Scientist: The target is the quinol monooxygenase YgiN from Silvimonas: MFVQLVQSRLKDPNAHDVYLALTQDMLAWLRVQAGFVAYELYEGDGYFFDRLVWEDESSCRAAADRFMDTGTAFSMLALVQPEIHTLLGEEIVVAAAQPVA

The starting binder is a nanobody, numbered sequentially along its chain: QVQLQESGGGLVQAGGSLRLSCTASGRPLKITRMGWFRQAPGKEREFVATVSWRRGSTDYADSVKGRFTISRDNAKNTVYLQMNSLKPEDTAVYYCAAIDMDEMFFATFSFYWGQGTQVTVSS

Co-folded model of the target and the binder:
Amino acid sequence: MFVQLVQSRLKDPNAHDVYLALTQDMLAWLRVQAGFVAYELYEGDGYFFDRLVWEDESSCRAAADRFMDTGTAFSMLALVQPEIHTLLGEEIVVAAAQPVA
Amino acid sequence: QVQLQESGGGLVQAGGSLRLSCTASGRPLKITRMGWFRQAPGKEREFVATVSWRRGSTDYADSVKGRFTISRDNAKNTVYLQMNSLKPEDTAVYYCAAIDMDEMFFATFSFYWGQGTQVTVSS
């Protein structure tokens, strides 16, 4: 599995609900992309952070490139600070809590 | 620095047409898309249309689909918005917007706005 992590900050905190509505539009778009596996959105103190899981790196990169062609992406970028932090990587270890005997 | 200049706004009767233009000047690093937003009195600025610079792919707000067409002329750094079948609810200040961004997995970007051009649709 290949993972993209993205952190964004709003320019104006009052755009919170508008931005969340746009993330629903983005999710609808993601669900029909080749190689899409999972999406998680987190909200921290003054920022959003999401985790996008793809079957492979090529699927991730192709989808990211095409998402930037959408009006959803354009609208989201109008609302966020210009400093966006993106990390890419492969899953190496995946573990869950062991059941208690 | 990038500057965006809109033109083509004005007064038109309902059912009529207008064509807006927006030209980017200055020395952008890499414009990746341009588009249009609008703001009616007492409302939030809303997305209207966008076109990607490289692929020419377009997207539209649902409220304008089938009536508005966005196009680009890369050689002139210009985007056009053809607005047909205009309605009174299309009355707004129309703002050109552009993204100047360095890579697909961007660390930073610049988002530029034009000054706006008034479109007024009378019944």
């Amino acid at each position: 599995m290949f993972v993209q992590l993205v952190q964004s900050r709003l320019k104006d905190p009052n755009a919170h609900d508008v931005y969340l509505a746009l993330t629903q539009d983005m999710l609808a778009w993601l669900r029909v992309q080749a190689g899409f596996v999972a999406y998680e959105l987190y909200e921290g103190d003054g920022y959003f952070f999401d985790r996008l899981v793809w079957e492979d790196e090529s699927s991730c990169r192709a989808a990211a490139d095409r998402f930037m062609d959408t009006g959803t992406a354009f609208s989201m970028l109008a609302l966020v600070q210009p400093e966006i932090h993106t990390l890419l990587g492969e899953e190496i270890v995946v573990a869950a809590a062991q059941p208690v005997a | 620095q990038v500057q965006l200049q809109e033109s083509g706004g004005g007064l038109v009767q309902a059912g009529g047409s207008l064509r807006l233009s927006c030209t980017a000047s200055g020395r952008p690093l890499k414009i990746t898309r341009m588009g249009w937003f609008r703001q009616a009195p007492g409302k939030e600025r809303e997305f209207v249309a966008t076109v990607s610079w490289r692929r020419g792919s377009t997207d539209y707000a649902d409220s304008v689909k089938g009536r508005f067409t966005i196009s680009r002329d890369n050689a002139k750094n210009t985007v056009y918005l053809q607005m047909n079948s205009l309605k009174p609810e299309d009355t707004a200040v129309y703002y050109c917007a552009a993204i100047d961004m360095d890579e697909m997995f961007f660390a930073t970007f610049s988002f530029y706005w034009g000054q706006g051009t008034q479109v007024t649709v009378s019944s």

Where does it sit?

Colleague: Over target helices and the loop and strand beside them. Binder framework and CDR side chains surround target F74, CDR2 meets the acidic target D65 and D69, and CDR3 covers a largely hydrophobic stretch from target L77 to L88. Every structure and binding effect here is computed, not measured.

Scientist: The first trial swaps binder D59→E in CDR2. The aspartate rests on target G71 and hydrogen-bonds to its backbone. Should we expect an improvement?

Colleague: No, expect a decline. E59 touches target T70 instead and loses the bond, probably because the longer side chain overshoots. We keep the starting sequence as the working design.

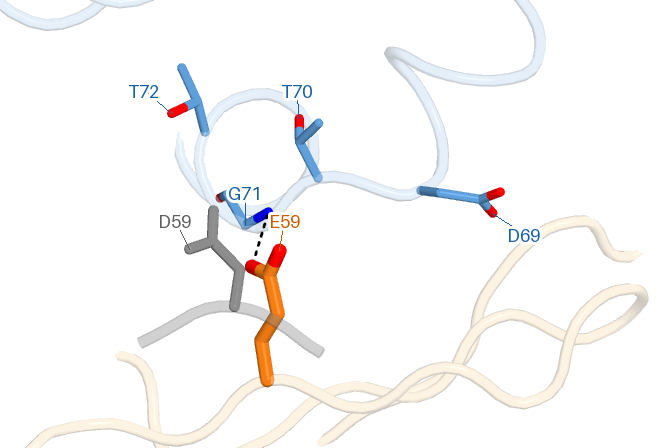
D59→E near target T70 and G71, with the old side chain gray, the new one orange and target residues blue. Each close-up shows one of several predicted models, with close polar atoms joined by dashes; only those that persist from model to model count as bonds in the text.

Scientist: Next are G35→W, M101→W and F111→Y. G35 grazes target F74, M101 contacts target M68, and F111 lies against target F74, L77 and A78. Is this a weaker binder?

Colleague: Yes, far weaker in prediction, with no reliable placement on the target. All three add bulk, so crowding is plausible, but none can be singled out.

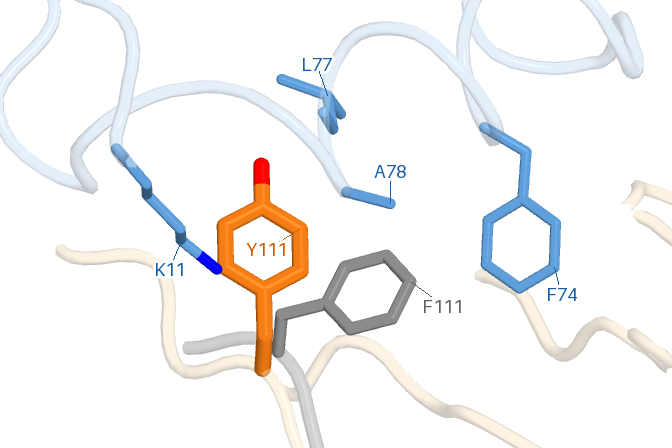
F111→Y overlaid on the earlier pose, near target F74, L77 and A78.

Scientist: Take R33→H, S52→T and A107→N. R33 salt-bridges target D69, bonds to the target backbone at M68 and D69, and touches target F74. S52 hydrogen-bonds to target D69, while A107 skims target P82 and I84. Worth keeping?

Colleague: Yes, predicted binding improves, and this becomes the working design. H33 retains the target M68 bond and F74 contact, T52 leans on target D69, and N107 stays peripheral. The salt bridge is evidently dispensable here, though the contacts don't explain the gain.

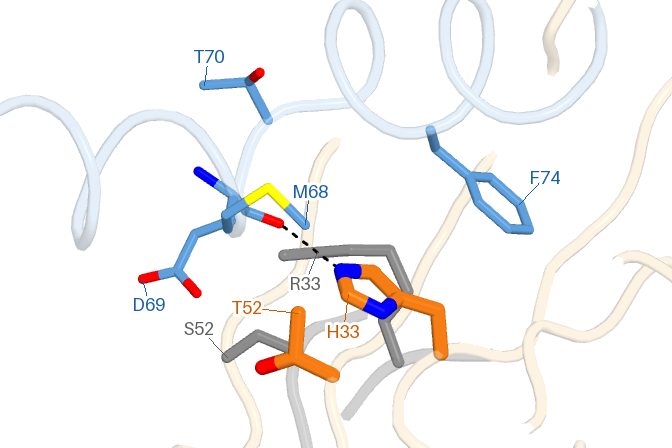
R33→H and S52→T near target M68, D69 and F74.

Scientist: M34 only brushes target F74, and F106 has no consistent contact. With M34→A and F106→S, should the binder improve?

Colleague: Yes, improvement is expected, and both swaps carry forward. Neither new residue touches much, but binder M101 gains contact with target M68, and binder M104 with target A64 and D65. Shedding bulk may let CDR3 settle, though either swap could be responsible.

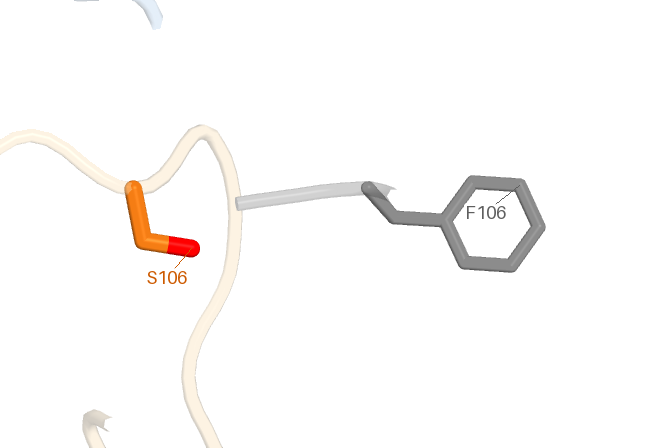
F106→S, with the old binder overlaid on the new pose and no target residue close enough to draw.

Scientist: Now H33→Y, G35→S and F109→M. H33 touches and bonds to target M68, and G35 grazes target F74. F109 spans target L77, V80, Q81, P82 and I84, with a backbone bond to P82. Do these weaken binding?

Colleague: Yes, the predicted drop is large, and no convincing pose emerges. That leaves no contacts to show which swap is at fault.

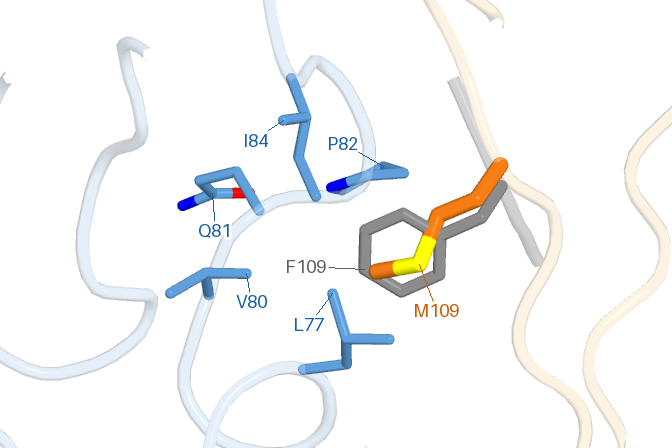
F109→M near target L77, V80, P82 and I84.

Scientist: Suppose F109→M comes with A34→Y and I99→T instead. A34 brushes target F74, and I99 sits against target F74 and L77. Worth adopting?

Colleague: Not especially; predicted binding barely changes, so the working design stands. Y34 stays marginal, T99 keeps only target F74, and M109 retains target L77, V80, I84 and the backbone bond. Methionine can evidently serve there, which shifts suspicion for the previous trial toward binder positions 33 and 35.

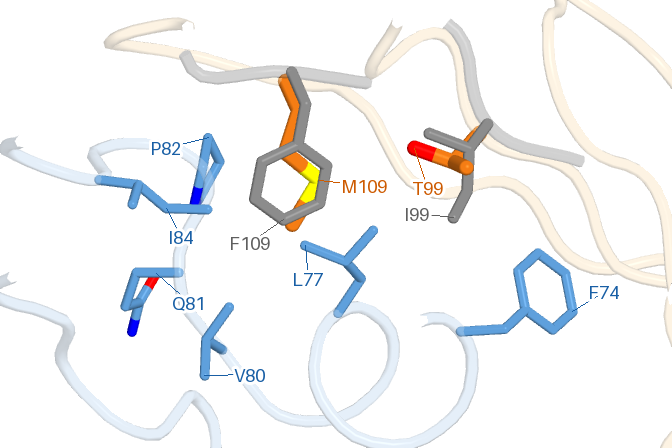
F109→M and I99→T near target F74, L77, V80 and I84.

Scientist: T108 hydrogen-bonds to the backbone of target P82. Should T108→K help?

Colleague: No, expect no meaningful change. K108 loses that bond and merely skims target P82, E83 and I84, so the bond seems to matter little. We leave the swap out.

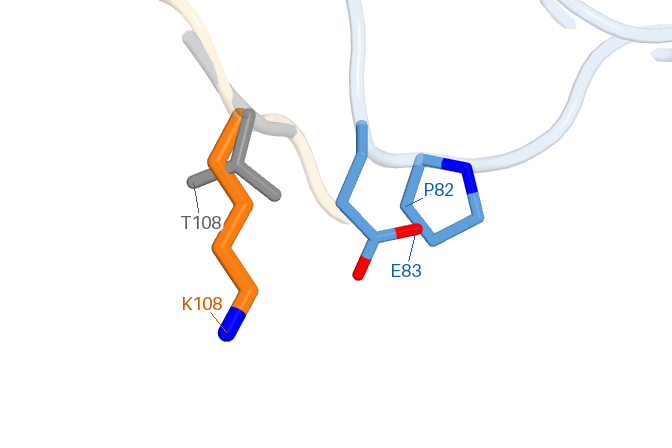
T108→K beside target P82 and E83.

Scientist: Consider H33→V, F105→V and F109→L. H33 holds target M68, F105 touches target Q4, R61, A64, T86 and L88, and F109 spans the target L77 to I84 patch. A weaker binder?

Colleague: Yes, much weaker by prediction. V33 trades target M68 for F74, V105 loses steady contact, and L109 keeps only target L77 and the backbone bond. The smaller side chains probably leave too much surface uncovered.

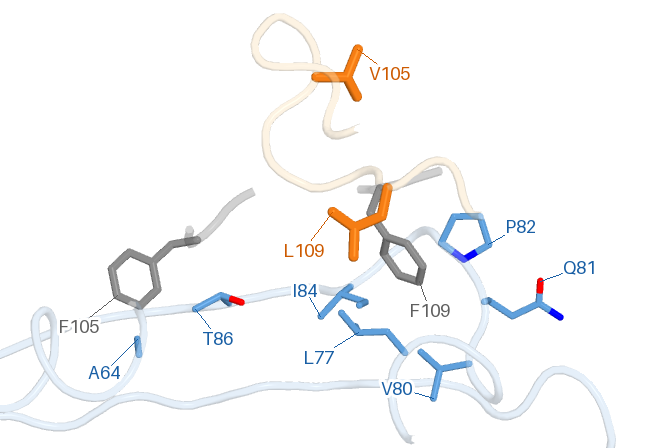
F109→L and F105→V near target A64, L77, I84 and T86.

Scientist: What about G35→V, R55→S and D59→Q? G35 grazes target F74, R55 salt-bridges target D65 and D69, and D59 touches target T70 and bonds to G71. Worth keeping?

Colleague: No, predicted binding falls sharply, with no trustworthy pose. Serine cannot form salt bridges, and valine may crowd position 35, but their effects can't be separated from the glutamine's.

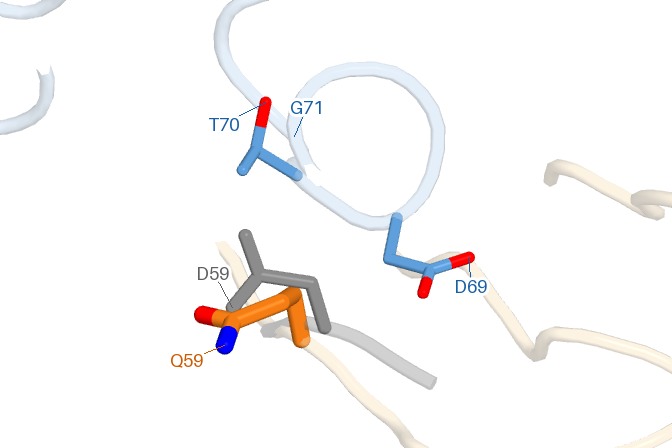
D59→Q near target D69, T70 and G71.

Scientist: Then S57→P, D59→P and I99→F. S57 hydrogen-bonds to target D69, D59 to target G71, and I99 contacts target F74 and L77. Should we expect a gain?

Colleague: No, expect a steep decline. F99 adds target M68, but both hydrogen bonds vanish, as do binder R55's salt bridges. The prolines lack polar side chains and may distort CDR2.

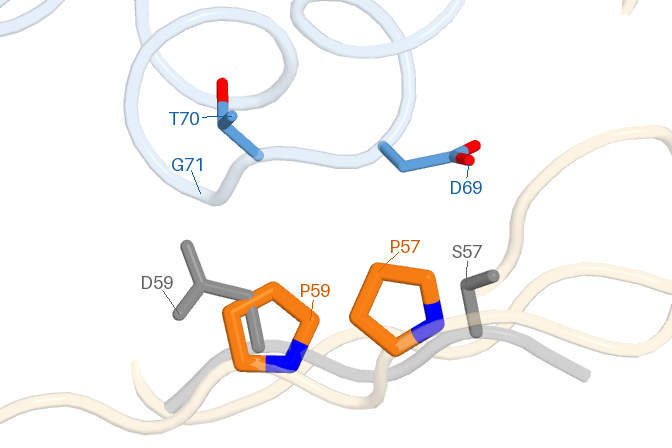
D59→P and S57→P near target D69, T70 and G71.

Scientist: Do D59→S and T108→S weaken the binder? The old residues bond to the target backbone at G71 and P82, respectively.

Colleague: Yes, it is predicted to be weaker. S59 keeps its bond but packs less against target G71, and S108 loses its bond. Since lysine gave up that same bond harmlessly, position 59 is the likelier cause.

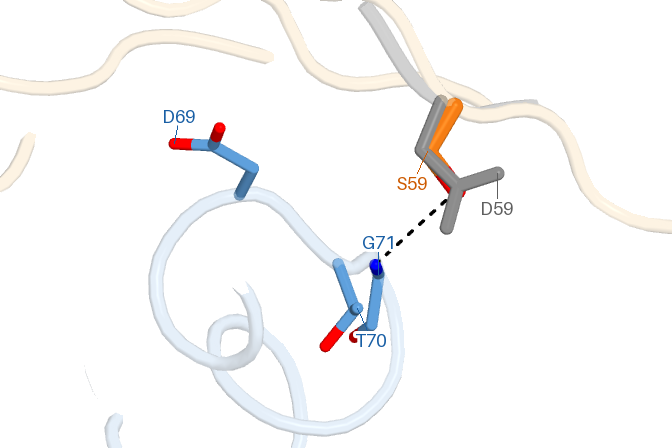
D59→S near target T70 and G71.

Scientist: Would A34→G and F109→Y be worth adopting? A34 brushes target F74, and F109 covers the target patch around V80.

Colleague: No, predicted binding declines. G34 remains marginal. Y109 hydrogen-bonds to the target backbone at L77 and V80 but stops packing against V80 and Q81. The hydroxyl may suit this greasy patch poorly, or glycine may loosen CDR1.

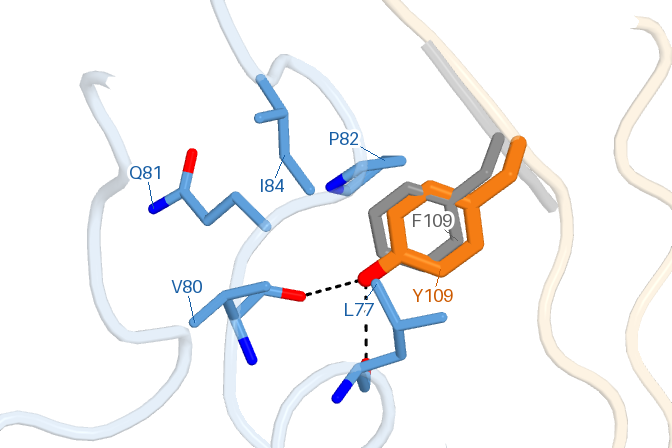
F109→Y near target L77, V80, P82 and I84.

Scientist: Next come G35→P, S106→D and N107→Y. G35 grazes target F74, S106 skims target I84 and T86, and N107 pairs backbones with target I84. Should these improve things?

Colleague: No, expect a large decline. P35 now presses on target F74, D106 stays peripheral, and Y107 keeps the pairing and adds target T86. Yet binder S57, I99 and M104 each lose an interaction. Every trial replacing G35 fares badly, suggesting little room there, although it never changes alone.

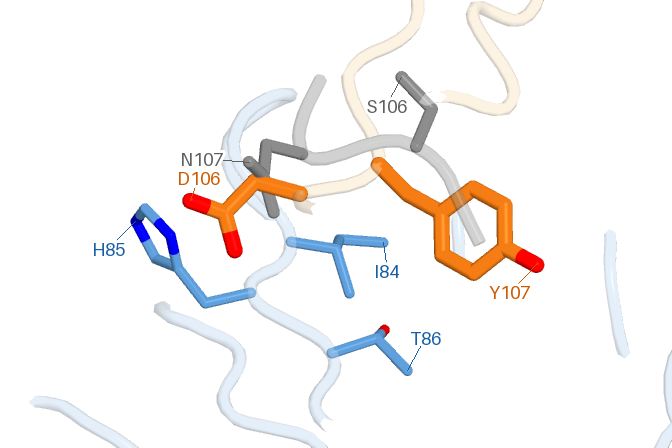
N107→Y and S106→D near target I84, H85 and T86.

Scientist: I99 lies against target F74 and L77. Does I99→L make a weaker binder?

Colleague: Not weaker; predicted stronger, in fact, and it joins the working design. L99 touches the same pair, while binder H33 gains target F74 and binder M101 gains target L77. Those contacts also appear in trials that don't improve, so leucine's different branching may simply fit better.

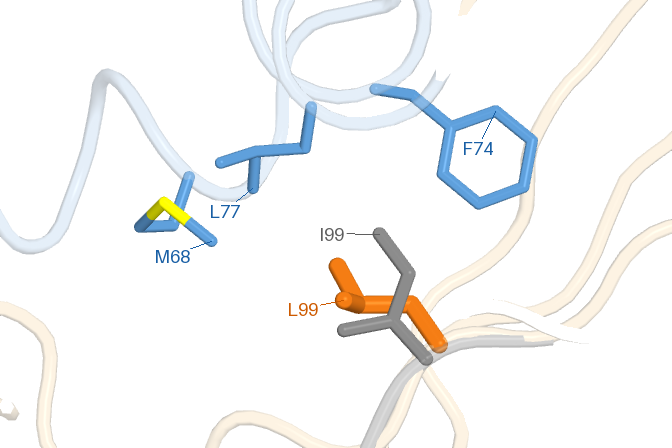
I99→L near target M68, F74 and L77.

Scientist: How about R55→K, N107→K and F111→W? R55 bridges target D65 and D69, N107 bonds to the target backbone at I84 and T86, and F111 contacts target F74, L77 and A78. Worth keeping?

Colleague: No, modelled binding declines. K55 preserves both bridges, but K107 loses its bonds. W111 adds a backbone bond to target L77, while binder A97 and L99 lose their target contacts, perhaps displaced by the larger ring.

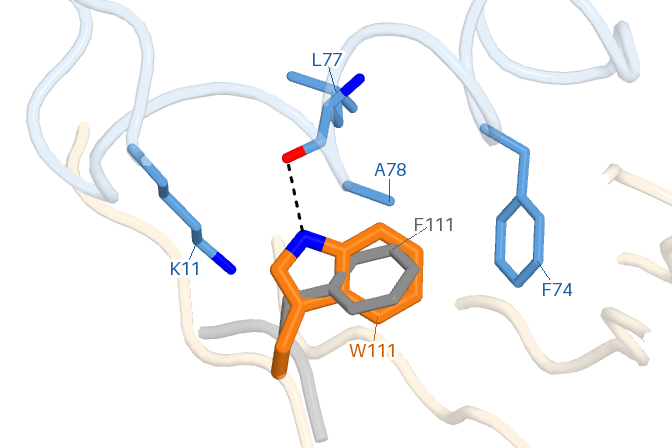
F111→W near target F74, L77 and A78.

Scientist: A97 touches target F74, and F105 covers the patch around target A64 and L88. Should A97→H and F105→N help?

Colleague: No, expect a severe decline, without a dependable pose. Histidine may crowd target F74, and asparagine may be too small and polar to replace the ring.

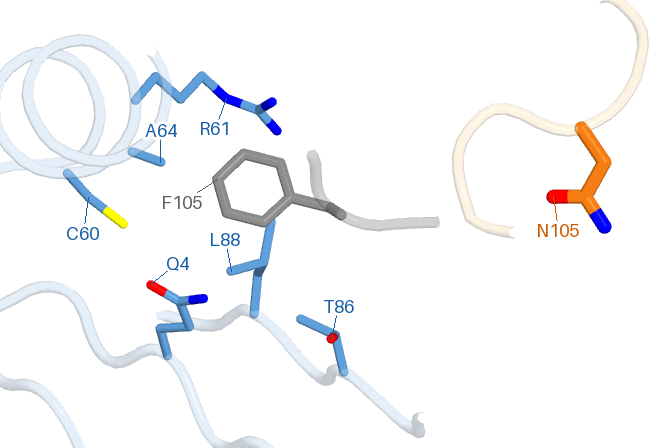
F105→N overlaid on the earlier pose, near target R61, A64, T86 and L88.

Scientist: K30 in CDR1 makes no lasting target contact. Does K30→S weaken binding?

Colleague: Not weaker, just equivalent in prediction. S30 also stays clear of the target, so the working design is unchanged.

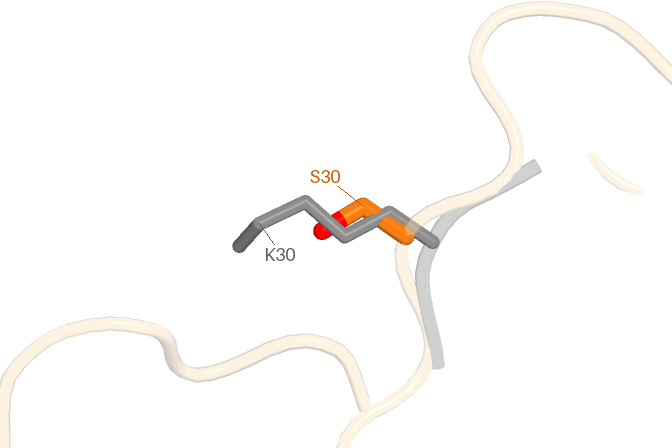
K30→S, with no target residue close enough to draw.

Scientist: Which design is best overall?

Colleague: The one carrying R33→H, M34→A, S52→T, I99→L, F106→S and A107→N. It is predicted to bind far better than the start, with a confidently modelled interface: QVQLQESGGGLVQAGGSLRLSCTASGRPLKITHAGWFRQAPGKEREFVATVTWRRGSTDYADSVKGRFTISRDNAKNTVYLQMNSLKPEDTAVYYCAALDMDEMFSNTFSFYWGQGTQVTVSS

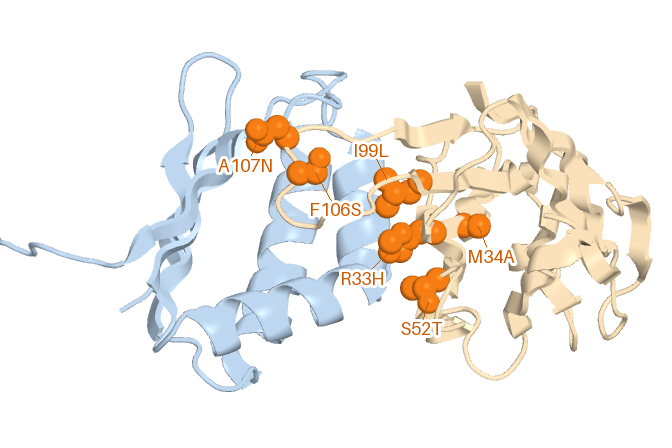
The final complex, with the target pale blue, the binder pale orange and side chains that differ from the start as orange spheres.

Scientist: So what does this target want?

Colleague: The predictions favor a snug, largely hydrophobic cradle for target F74 and L77, built from binder F37, F47, T50, A97, L99 and F111. Binder F105 and F109 cover the neighboring patches, with methionine tolerated at 109, while M101 and M104 lie against target M68. On the polar side, they favor a positive charge at binder 55 facing target D65 and D69, aspartate at 59 against target G71, and H33 and N107 bonding to the target backbone. Binder positions 30 and 108 look permissive.

Mostly on the evidence of combined swaps, they disfavor replacing G35, adding bulk at 97 or 111, shrinking F105 and putting prolines in CDR2. Extra hydrogen bonds are not expected to pay off when they come at the cost of packing.